A minibinder against a bacterial DUF374 protein

We began with a 63-residue minibinder of three helices, set against a bacterial DUF374 domain-containing protein. The structures and binding effects here came from prediction, so they are presumably fair guesses, but none was measured.

Target sequence: MLPWLISVAVRVLAATWRVERPPWPVEGPCVVALWHGHQLPMIALHRGRNLVAMTSLSRDGGLVAAVLTRLGYSVLRGSSSRGGAEALMACVLALREGRSPALAVDGPRGPAGSVAPGAEALARAGRVPVVFGRVLAAGWRARSWDRFLVPWPFAKVVLEYGLWSTEDGPLEAAMARFREP

Starting binder: MNLNLPKEDKAAIRELLKAYLDYYDKNGPEGGPYFPGGPSEDATLEEMKEMYRRAKDYYKRLA

Modelled complex:
């Protein structure tokens, strides 16, 4: 019941937004890189893009996985020590099956705007580009390290995308201009 | 886990495993949660070391 209610609330909220959406920059599978604090609007606005969302094995990760499934996402849970490599393998296999893993490049613990090497490593292994994005919107911001964004009802929500390929040098350099001001 | 995979899939998986193992070797265990499919952020040091050992085993077995 709770995951269903949350998924409905997310869909209703997103339906009120005035979204400015540029064309999706690739055809076929990619790695989707986002800022941890933008995950709610990104989740709400990219349903149907054949994305695979990553969640943790924690109790909170279980709730998030259930909500994401109700929103239409495939979900990969993180690794446990006993299953160590299986989630890493699953990420590569998802790309090979034509799906696009999505992950926050500054999570799980920040600092905000940092770019960990995992998204680039996955993209190189899968021979796919990275689509990276940010959200510009007025909204409520949590006091957490990621300043988790919930855009107000009826807010203007602007999506911006960048594209990175393996010939473009480090992903971190490409994403530097997409940090929040 | 089923390791009977096409050659190209094995190579791709090995490449990601190599990147993970190299990152761990350079930065220590605390970097693991930042990799897609890596350990949970609340994993203990011993759990992170065990995941490293298992990833290394898979890397060798997928050769």
């Amino acid at each position: 019941m709770l995951p269903w209610l949350i998924s409905v609330a997310v869909r209703v909220l997103a339906a009120t937004w005035r979204v400015e959406r540029p064309p999706w920059p690739v055809e076929g599978p990619c790695v989707v890189a986002l800022w941890h604090g933008h995950q709610l609007p990104m989740i709400a606005l990219h349903r149907g893009r054949n994305l695979v969302a990553m969640t943790s094995l924690s109790r909170d990760g279980g709730l998030v996985a259930a909500v994401l499934t109700r929103l239409g996402y495939s979900v990969l849970r993180g690794s446990s020590s006993r299953g160590g490599a299986e989630a890493l393998m699953a990420c590569v296999l998802a790309l090979r099956e034509g799906r696009s893993p999505a992950l926050a490049v500054d999570g799980p613990r920040g600092p905000a705007g940092s770019v960990a090497p995992g998204a680039e490593a996955l993209a190189r292994a899968g021979r796919v580009p990275v689509v990276f994005g940010r959200v510009l919107a007025a909204g409520w911001r949590a006091r957490s390290w990621d300043r988790f964004l919930v855009p107000w009802p009826f807010a203007k929500v602007v999506l911006e995308y960048g594209l990175w390929s393996t010939e473009d040098g480090p992903l971190e350099a490409a994403m530097a201009r997409f940090r929040e001001p | 886990m089923n390791l009977n995979l096409p050659k190209e899939d094995k190579a791709a998986i090995r490449e990601l495993l190599k990147a993970y193992l190299d990152y761990y070797d350079k930065n220590g265990p605390e970097g693991g949660p930042y990799f897609p499919g890596g350990p949970s952020e609340d994993a203990t040091l011993e759990e992170m070391k065990e995941m490293y050992r298992r990833a290394k085993d898979y890397y060798k077995r997928l050769a």

The binder's first helix laid Ile13, Leu16, Leu17 and Tyr20 on a hydrophobic patch around the target's Leu88, Met89 and Val92. Its Asp9 and Glu15 formed salt bridges with target Arg96 and Arg127. The second helix and following loop ran past the target's Pro108 and Gly118, while the third helix lay along target Ser81 to Glu86. Each round made swaps in the template, the best binder so far, and was compared with it.

Round 1. I13V with S40G left predicted binding about the same, and the template stayed. In the first helix, valine reached the same target residues as isoleucine, Met89, Val92 and Leu93, suggesting that a smaller branched side chain sufficed. Loop position 40 only grazed the target either way, although the overall pose shifted.

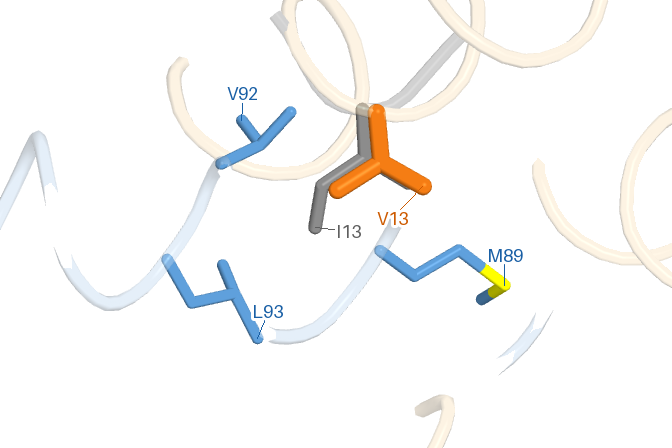
I13V beside target Met89, Val92 and Leu93, with the old side chain gray, the new one orange and the target's residues blue. These views use one predicted model apiece and draw its polar contacts as dashes; only those that persist from model to model count as bonds in the text.

Round 2. E8G and E50Q also made no real difference to predicted binding and were dropped. Before and after, position 8 in the first helix merely brushed target Arg96, and position 50 in the third brushed target Ser81. Neither negative charge seemed to contribute much.

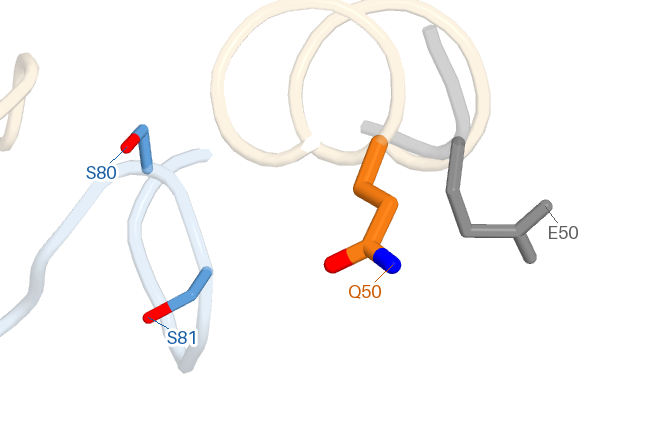
E50Q near target Ser80 and Ser81.

Round 3. With L5M and E47F, the design was predicted to bind far worse, so we kept the template. Loop residue Leu5 had made no stable contact, while Glu47, in the third helix, had rested on target Ser81. An aromatic ring may have suited that small polar neighbor poorly, but the variant could not be placed reliably, leaving the cause open.

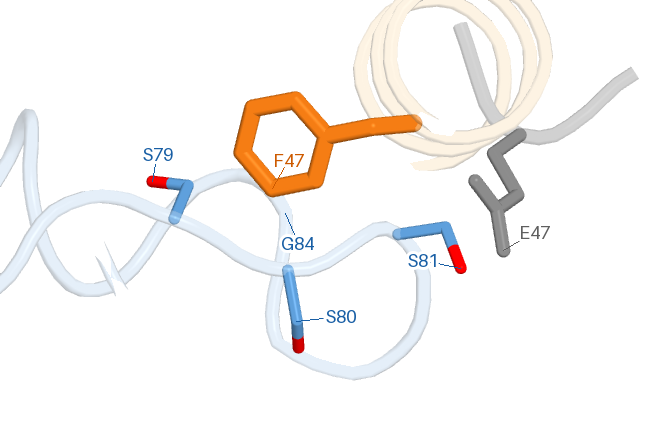
E47F, laid onto the earlier design's pose, near target Ser79, Ser80, Ser81 and Gly84.

Round 4. P33Q and Y34N, in the second helix, were predicted to bind about as well as the template, which remained. Gln33 kept proline's contact with target Pro108 and added a hydrogen bond to Arg109. Asn34 gave up tyrosine's packing on target Gly107 and Pro108, and bonded to the backbone of Gly107 instead of Gly110. Polar gains perhaps offset lost packing.

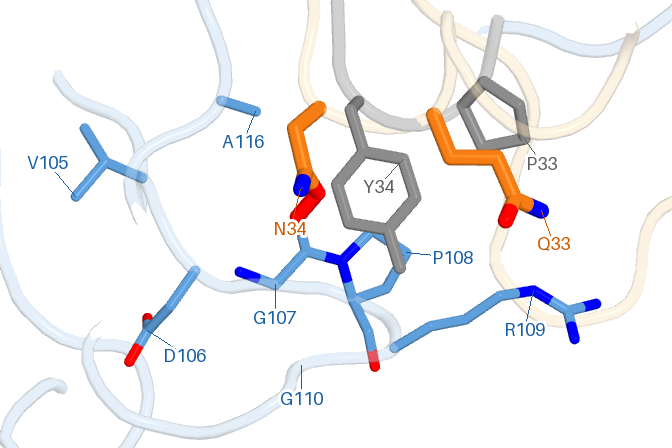
P33Q and Y34N beside target Gly107, Pro108, Arg109, Gly110 and Ala116.

Round 5. The variant with A19V and E30M was predicted to bind worse and was set aside. Val19, in the first helix, pressed on target Ala121, which alanine had only skimmed. However, position 30 in the second helix lost its backbone hydrogen bond to target Arg109, and the binder's Glu15 lost its salt bridge. Those losses may have outweighed the added packing.

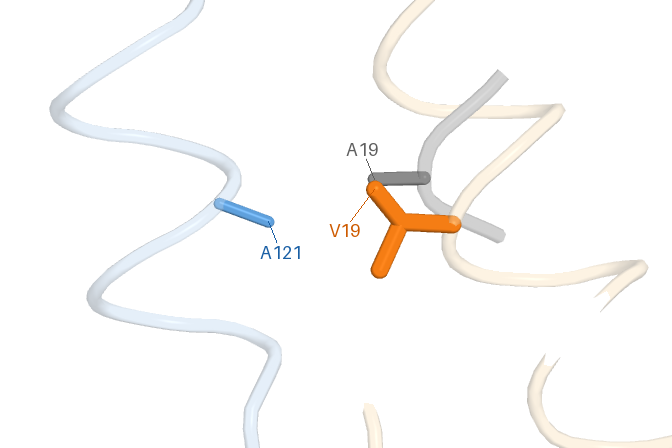
A19V next to target Ala121.

Round 6. P36L and P39F gave a design predicted to bind better, which became the template. Both lay in the loop after the second helix. Leu36 kept proline's contacts with target Leu103 and Gly118, trading Leu122 for Met54 and Leu88. Pro39 had hardly met the target, whereas Phe39 packed on its Leu34, Gln39 and Ala104, with a backbone hydrogen bond to His36. The binder's Phe35 and Gly38 also gained backbone bonds, to target Gly118 and to Ala104 and Gly107 respectively. Replacing two rigid prolines with larger hydrophobic residues probably let the loop settle in.

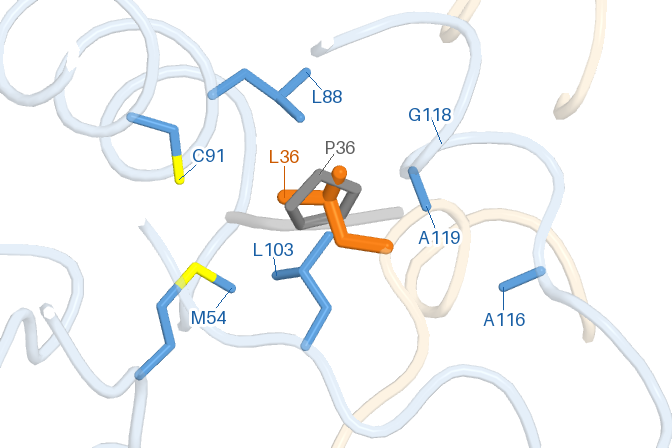
P36L among target Met54, Leu88, Leu103 and Gly118.

Round 7. L17V with L36H was predicted to bind worse, and the template held. In the first helix, Val17 touched target Met89 instead of Ala85. His36 left leucine's hydrophobic site for target Gly107 and Pro108, making a backbone bond to Ala104, and the pose shifted. A polar ring was plausibly a poor match for that oily site, though the shorter Val17 may have contributed.

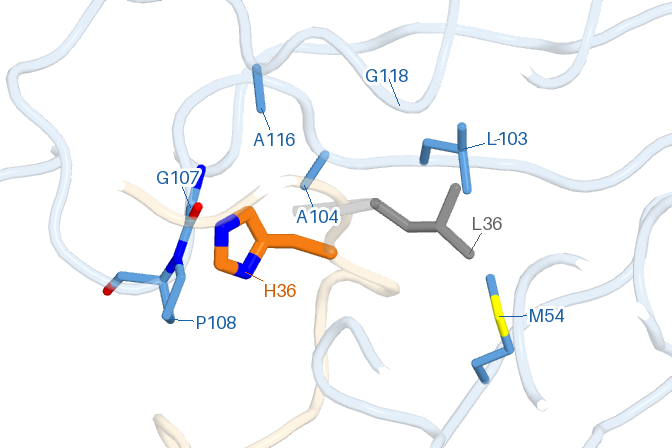
L36H with target Met54, Leu103, Ala104, Gly107 and Pro108.

Round 8. L16V and F35V were predicted to bind far worse and were discarded. Val16 still packed on the hydrophobic patch, exchanging target Ala121 for Ala125. In the loop, Val35 kept only target Leu88, losing the ring's contacts with Pro117, Gly118 and Ala121 and the backbone bond to Gly118. The binder's Phe39 lost contacts too, so the loop had probably loosened.

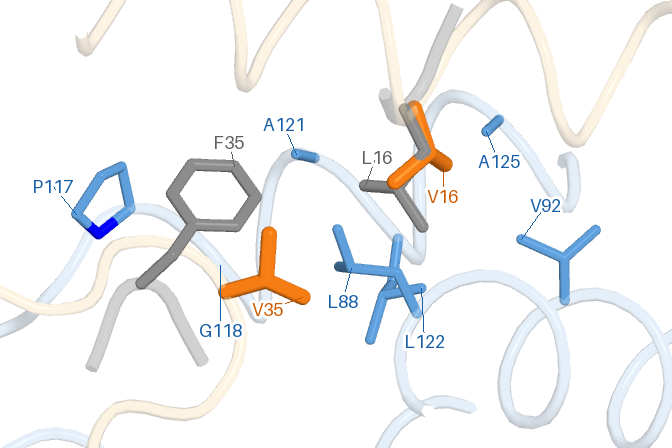
L16V and F35V against target Leu88, Val92, Pro117, Gly118, Ala121 and Leu122.

Round 9. After Y20W and L62V, the binder was predicted to bind far worse, leaving the template in place. Tyr20 had rested on target Leu88, while Leu62, ending the third helix, had just reached target Met89. Tryptophan may have crowded the interface or disturbed the fold, but no trustworthy pose emerged to test that idea.

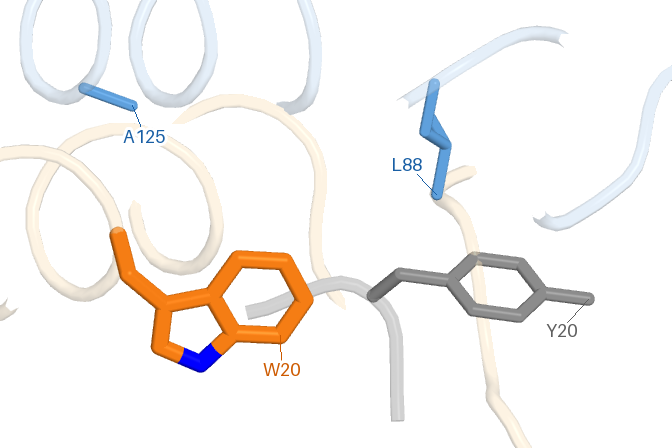
Y20W, laid onto the earlier design's pose, near target Leu88 and Ala125.

Round 10. Y23W and G37K left predicted binding essentially unchanged and were not retained. Trp23, in the first helix, sat on target Pro117 as tyrosine had. Loop residue Lys37 packed on target Gly107, Pro108 and Ala116, which glycine had only approached, but the binder's Gly38 lost its backbone bonds. The gain and loss may have cancelled.

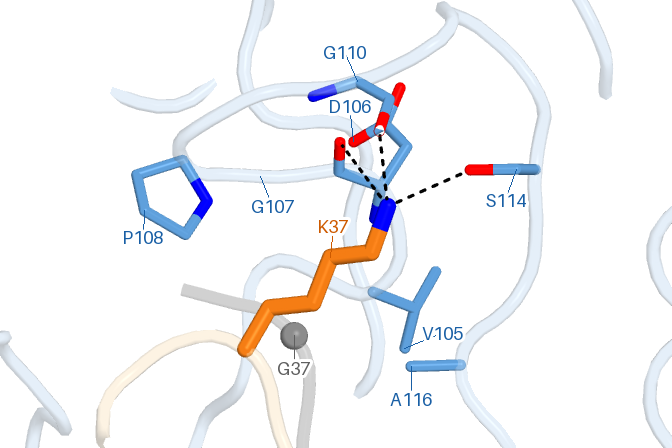
G37K alongside target Gly107, Pro108 and Ala116.

Round 11. The design carrying Y23E and D42Y was predicted to bind better and took over as template. Glu23 still touched target Pro117, so that contact needed no ring. Loop residue Asp42 had made only glancing contacts, whereas Tyr42 packed on target Arg109. Aromatic rings often lie favorably against arginine, which might explain the gain, although neither swap was tried alone.

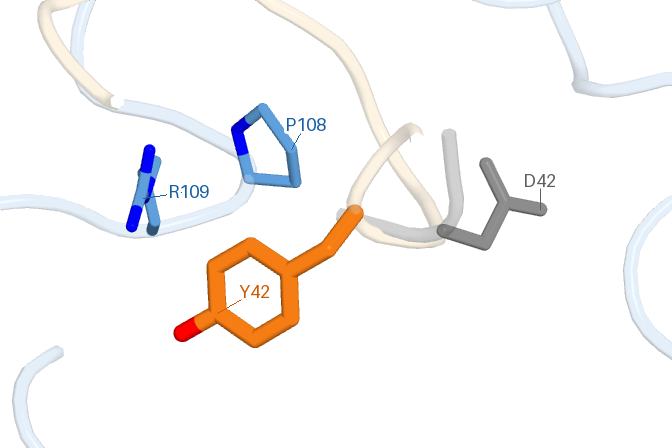
D42Y near target Pro108 and Arg109, with the old binder laid onto the new pose.

Round 12. I13L with Y34R was predicted to bind worse, so the template stood. Leu13 kept target Met89 and Val92 but missed Leu93. Tyr34 had packed on target Ser80, Pro108 and Arg109, whereas Arg34 scarcely reached the target. Since neutral asparagine had been tolerated in round 4, a positive charge near target Arg109 may have been the difficulty.

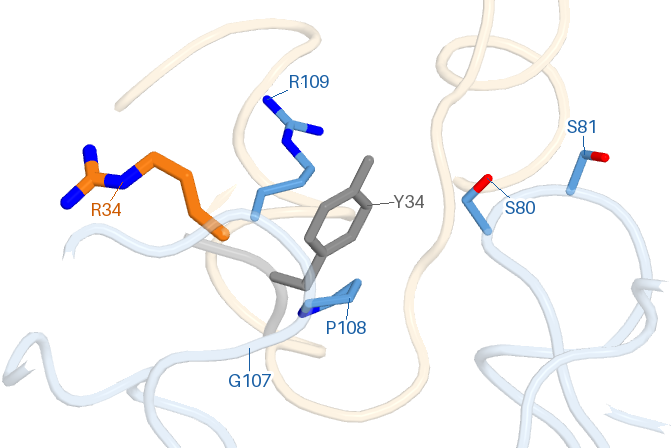
Y34R near target Ser80, Pro108 and Arg109.

Round 13. G31T and E47Q produced no appreciable change in predicted binding, and we again kept the template. Position 31, in the second helix, made no lasting contact either way. Gln47 rested on target Ser81 as glutamate had, suggesting that a polar side chain served there with or without charge.

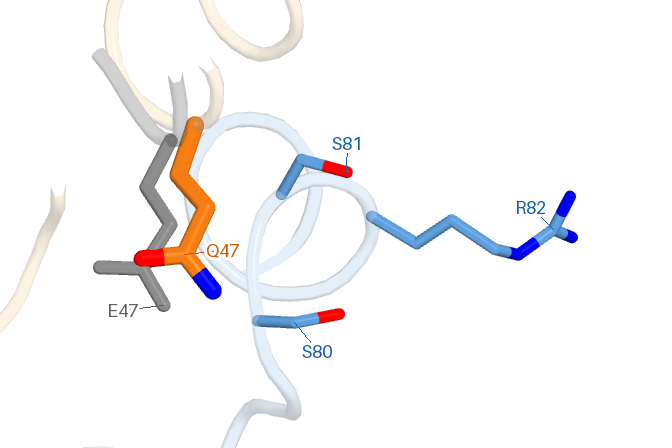
E47Q beside target Ser80, Ser81 and Arg82.

Round 14. L36V and F39L were predicted to bind worse and went no further. Val36 retained target Met54, Leu88 and Leu103 but lost Gly118 and Leu122. Leu39 moved from phenylalanine's site at target Gln39, Ala102 and Ala104 to Met54 and Gly78, and the binder's Gly38 lost its backbone bonds. Both replacements were hydrophobic, so size and shape apparently mattered as well.

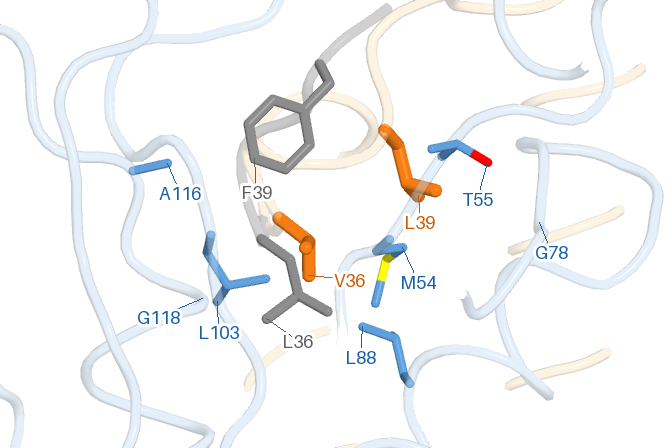
L36V and F39L with target Met54, Gly78, Leu88, Leu103 and Gly118.

Round 15. P33W with A55V was predicted to bind better and became the new template. Val55, in the third helix, packed on target Ala85, which alanine had only grazed, perhaps filling a small gap. Neither proline nor tryptophan at position 33 touched the target consistently, and some contacts elsewhere disappeared, so the contacts explained this result only partly.

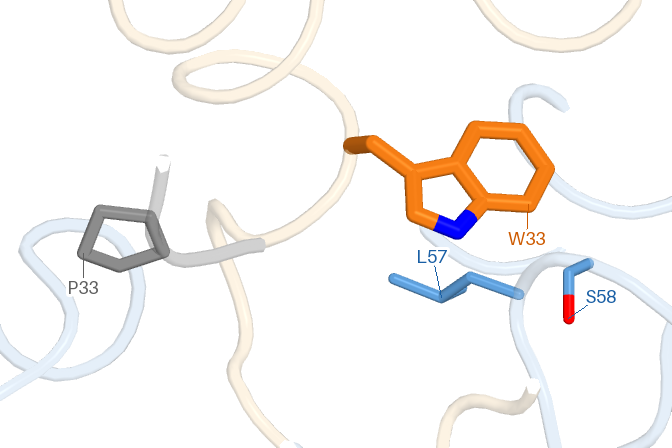
P33W near target Leu57 and Ser58, with the old binder laid onto the new pose.

Round 16. With L17I and F35W, the design was predicted to bind far worse, and the template was kept. Leu17 had packed on target Leu88 and Met89, but Ile17 only skimmed Leu88. Trp35 preserved phenylalanine's contacts with target Pro117, Gly118 and Ala121, including the backbone bond, yet also lost Leu88. Both swaps thus drew away from one leucine, a plausible source of the damage.

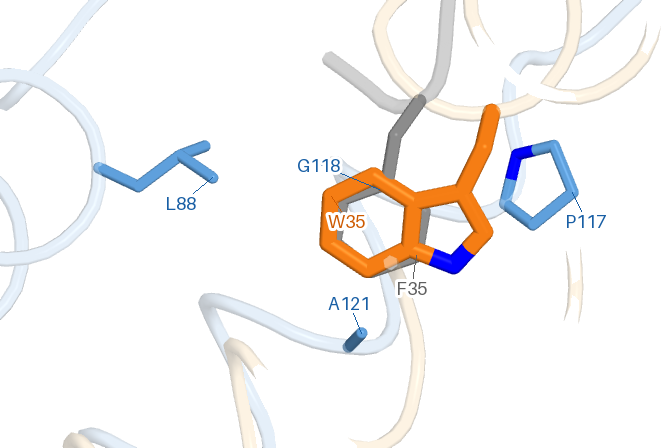
F35W with target Leu88, Pro117, Gly118 and Ala121.

The best design came from round 15 and carried Y23E, P33W, P36L, P39F, D42Y and A55V. It was predicted to bind far better than the start, with a confidently modelled interface.

Final binder: MNLNLPKEDKAAIRELLKAYLDEYDKNGPEGGWYFLGGFSEYATLEEMKEMYRRVKDYYKRLA

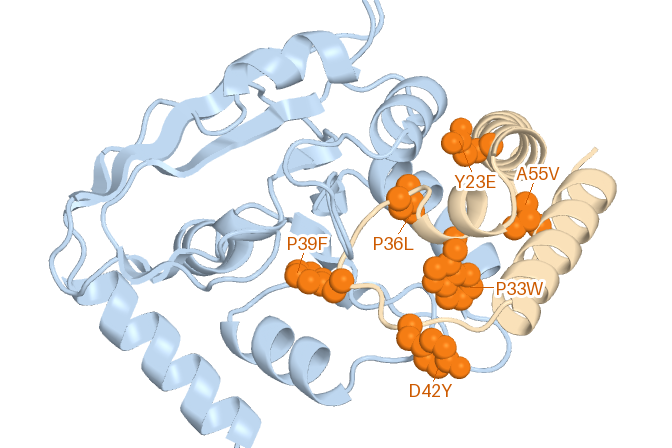
The final complex, with the target pale blue, the binder pale orange and side chains that differ from the start as orange spheres.

What did this target want? The predictions favored hydrophobic cover around its Leu88, supplied by the binder's Leu16, Leu17, Tyr20, Phe35, Leu36 and Met51, with isoleucine or valine at position 13 nearby. They favored a loop with phenylalanine at 35 and 39, leucine at 36, and backbone bonds to target Ala104 and Gly118. At the edges, the binder's Asp9 and Glu15 paired with target arginines, Val55 met target Ala85, and Tyr58 bonded to target Glu86. The binder's Tyr42 arrived with a predicted gain, but its contact did not persist in the final model.

Because swaps came in pairs, the cautions are tentative. The predictions argued against shrinking the binder's hydrophobic residues at 16, 17, 35, 36 and 39, and against isoleucine at 17, tryptophan at 20 or 35, histidine at 36, arginine at 34 and phenylalanine at 47. Above all, they favored side chains shaped to fit around target Leu88 while leaving the loop's backbone close to the target.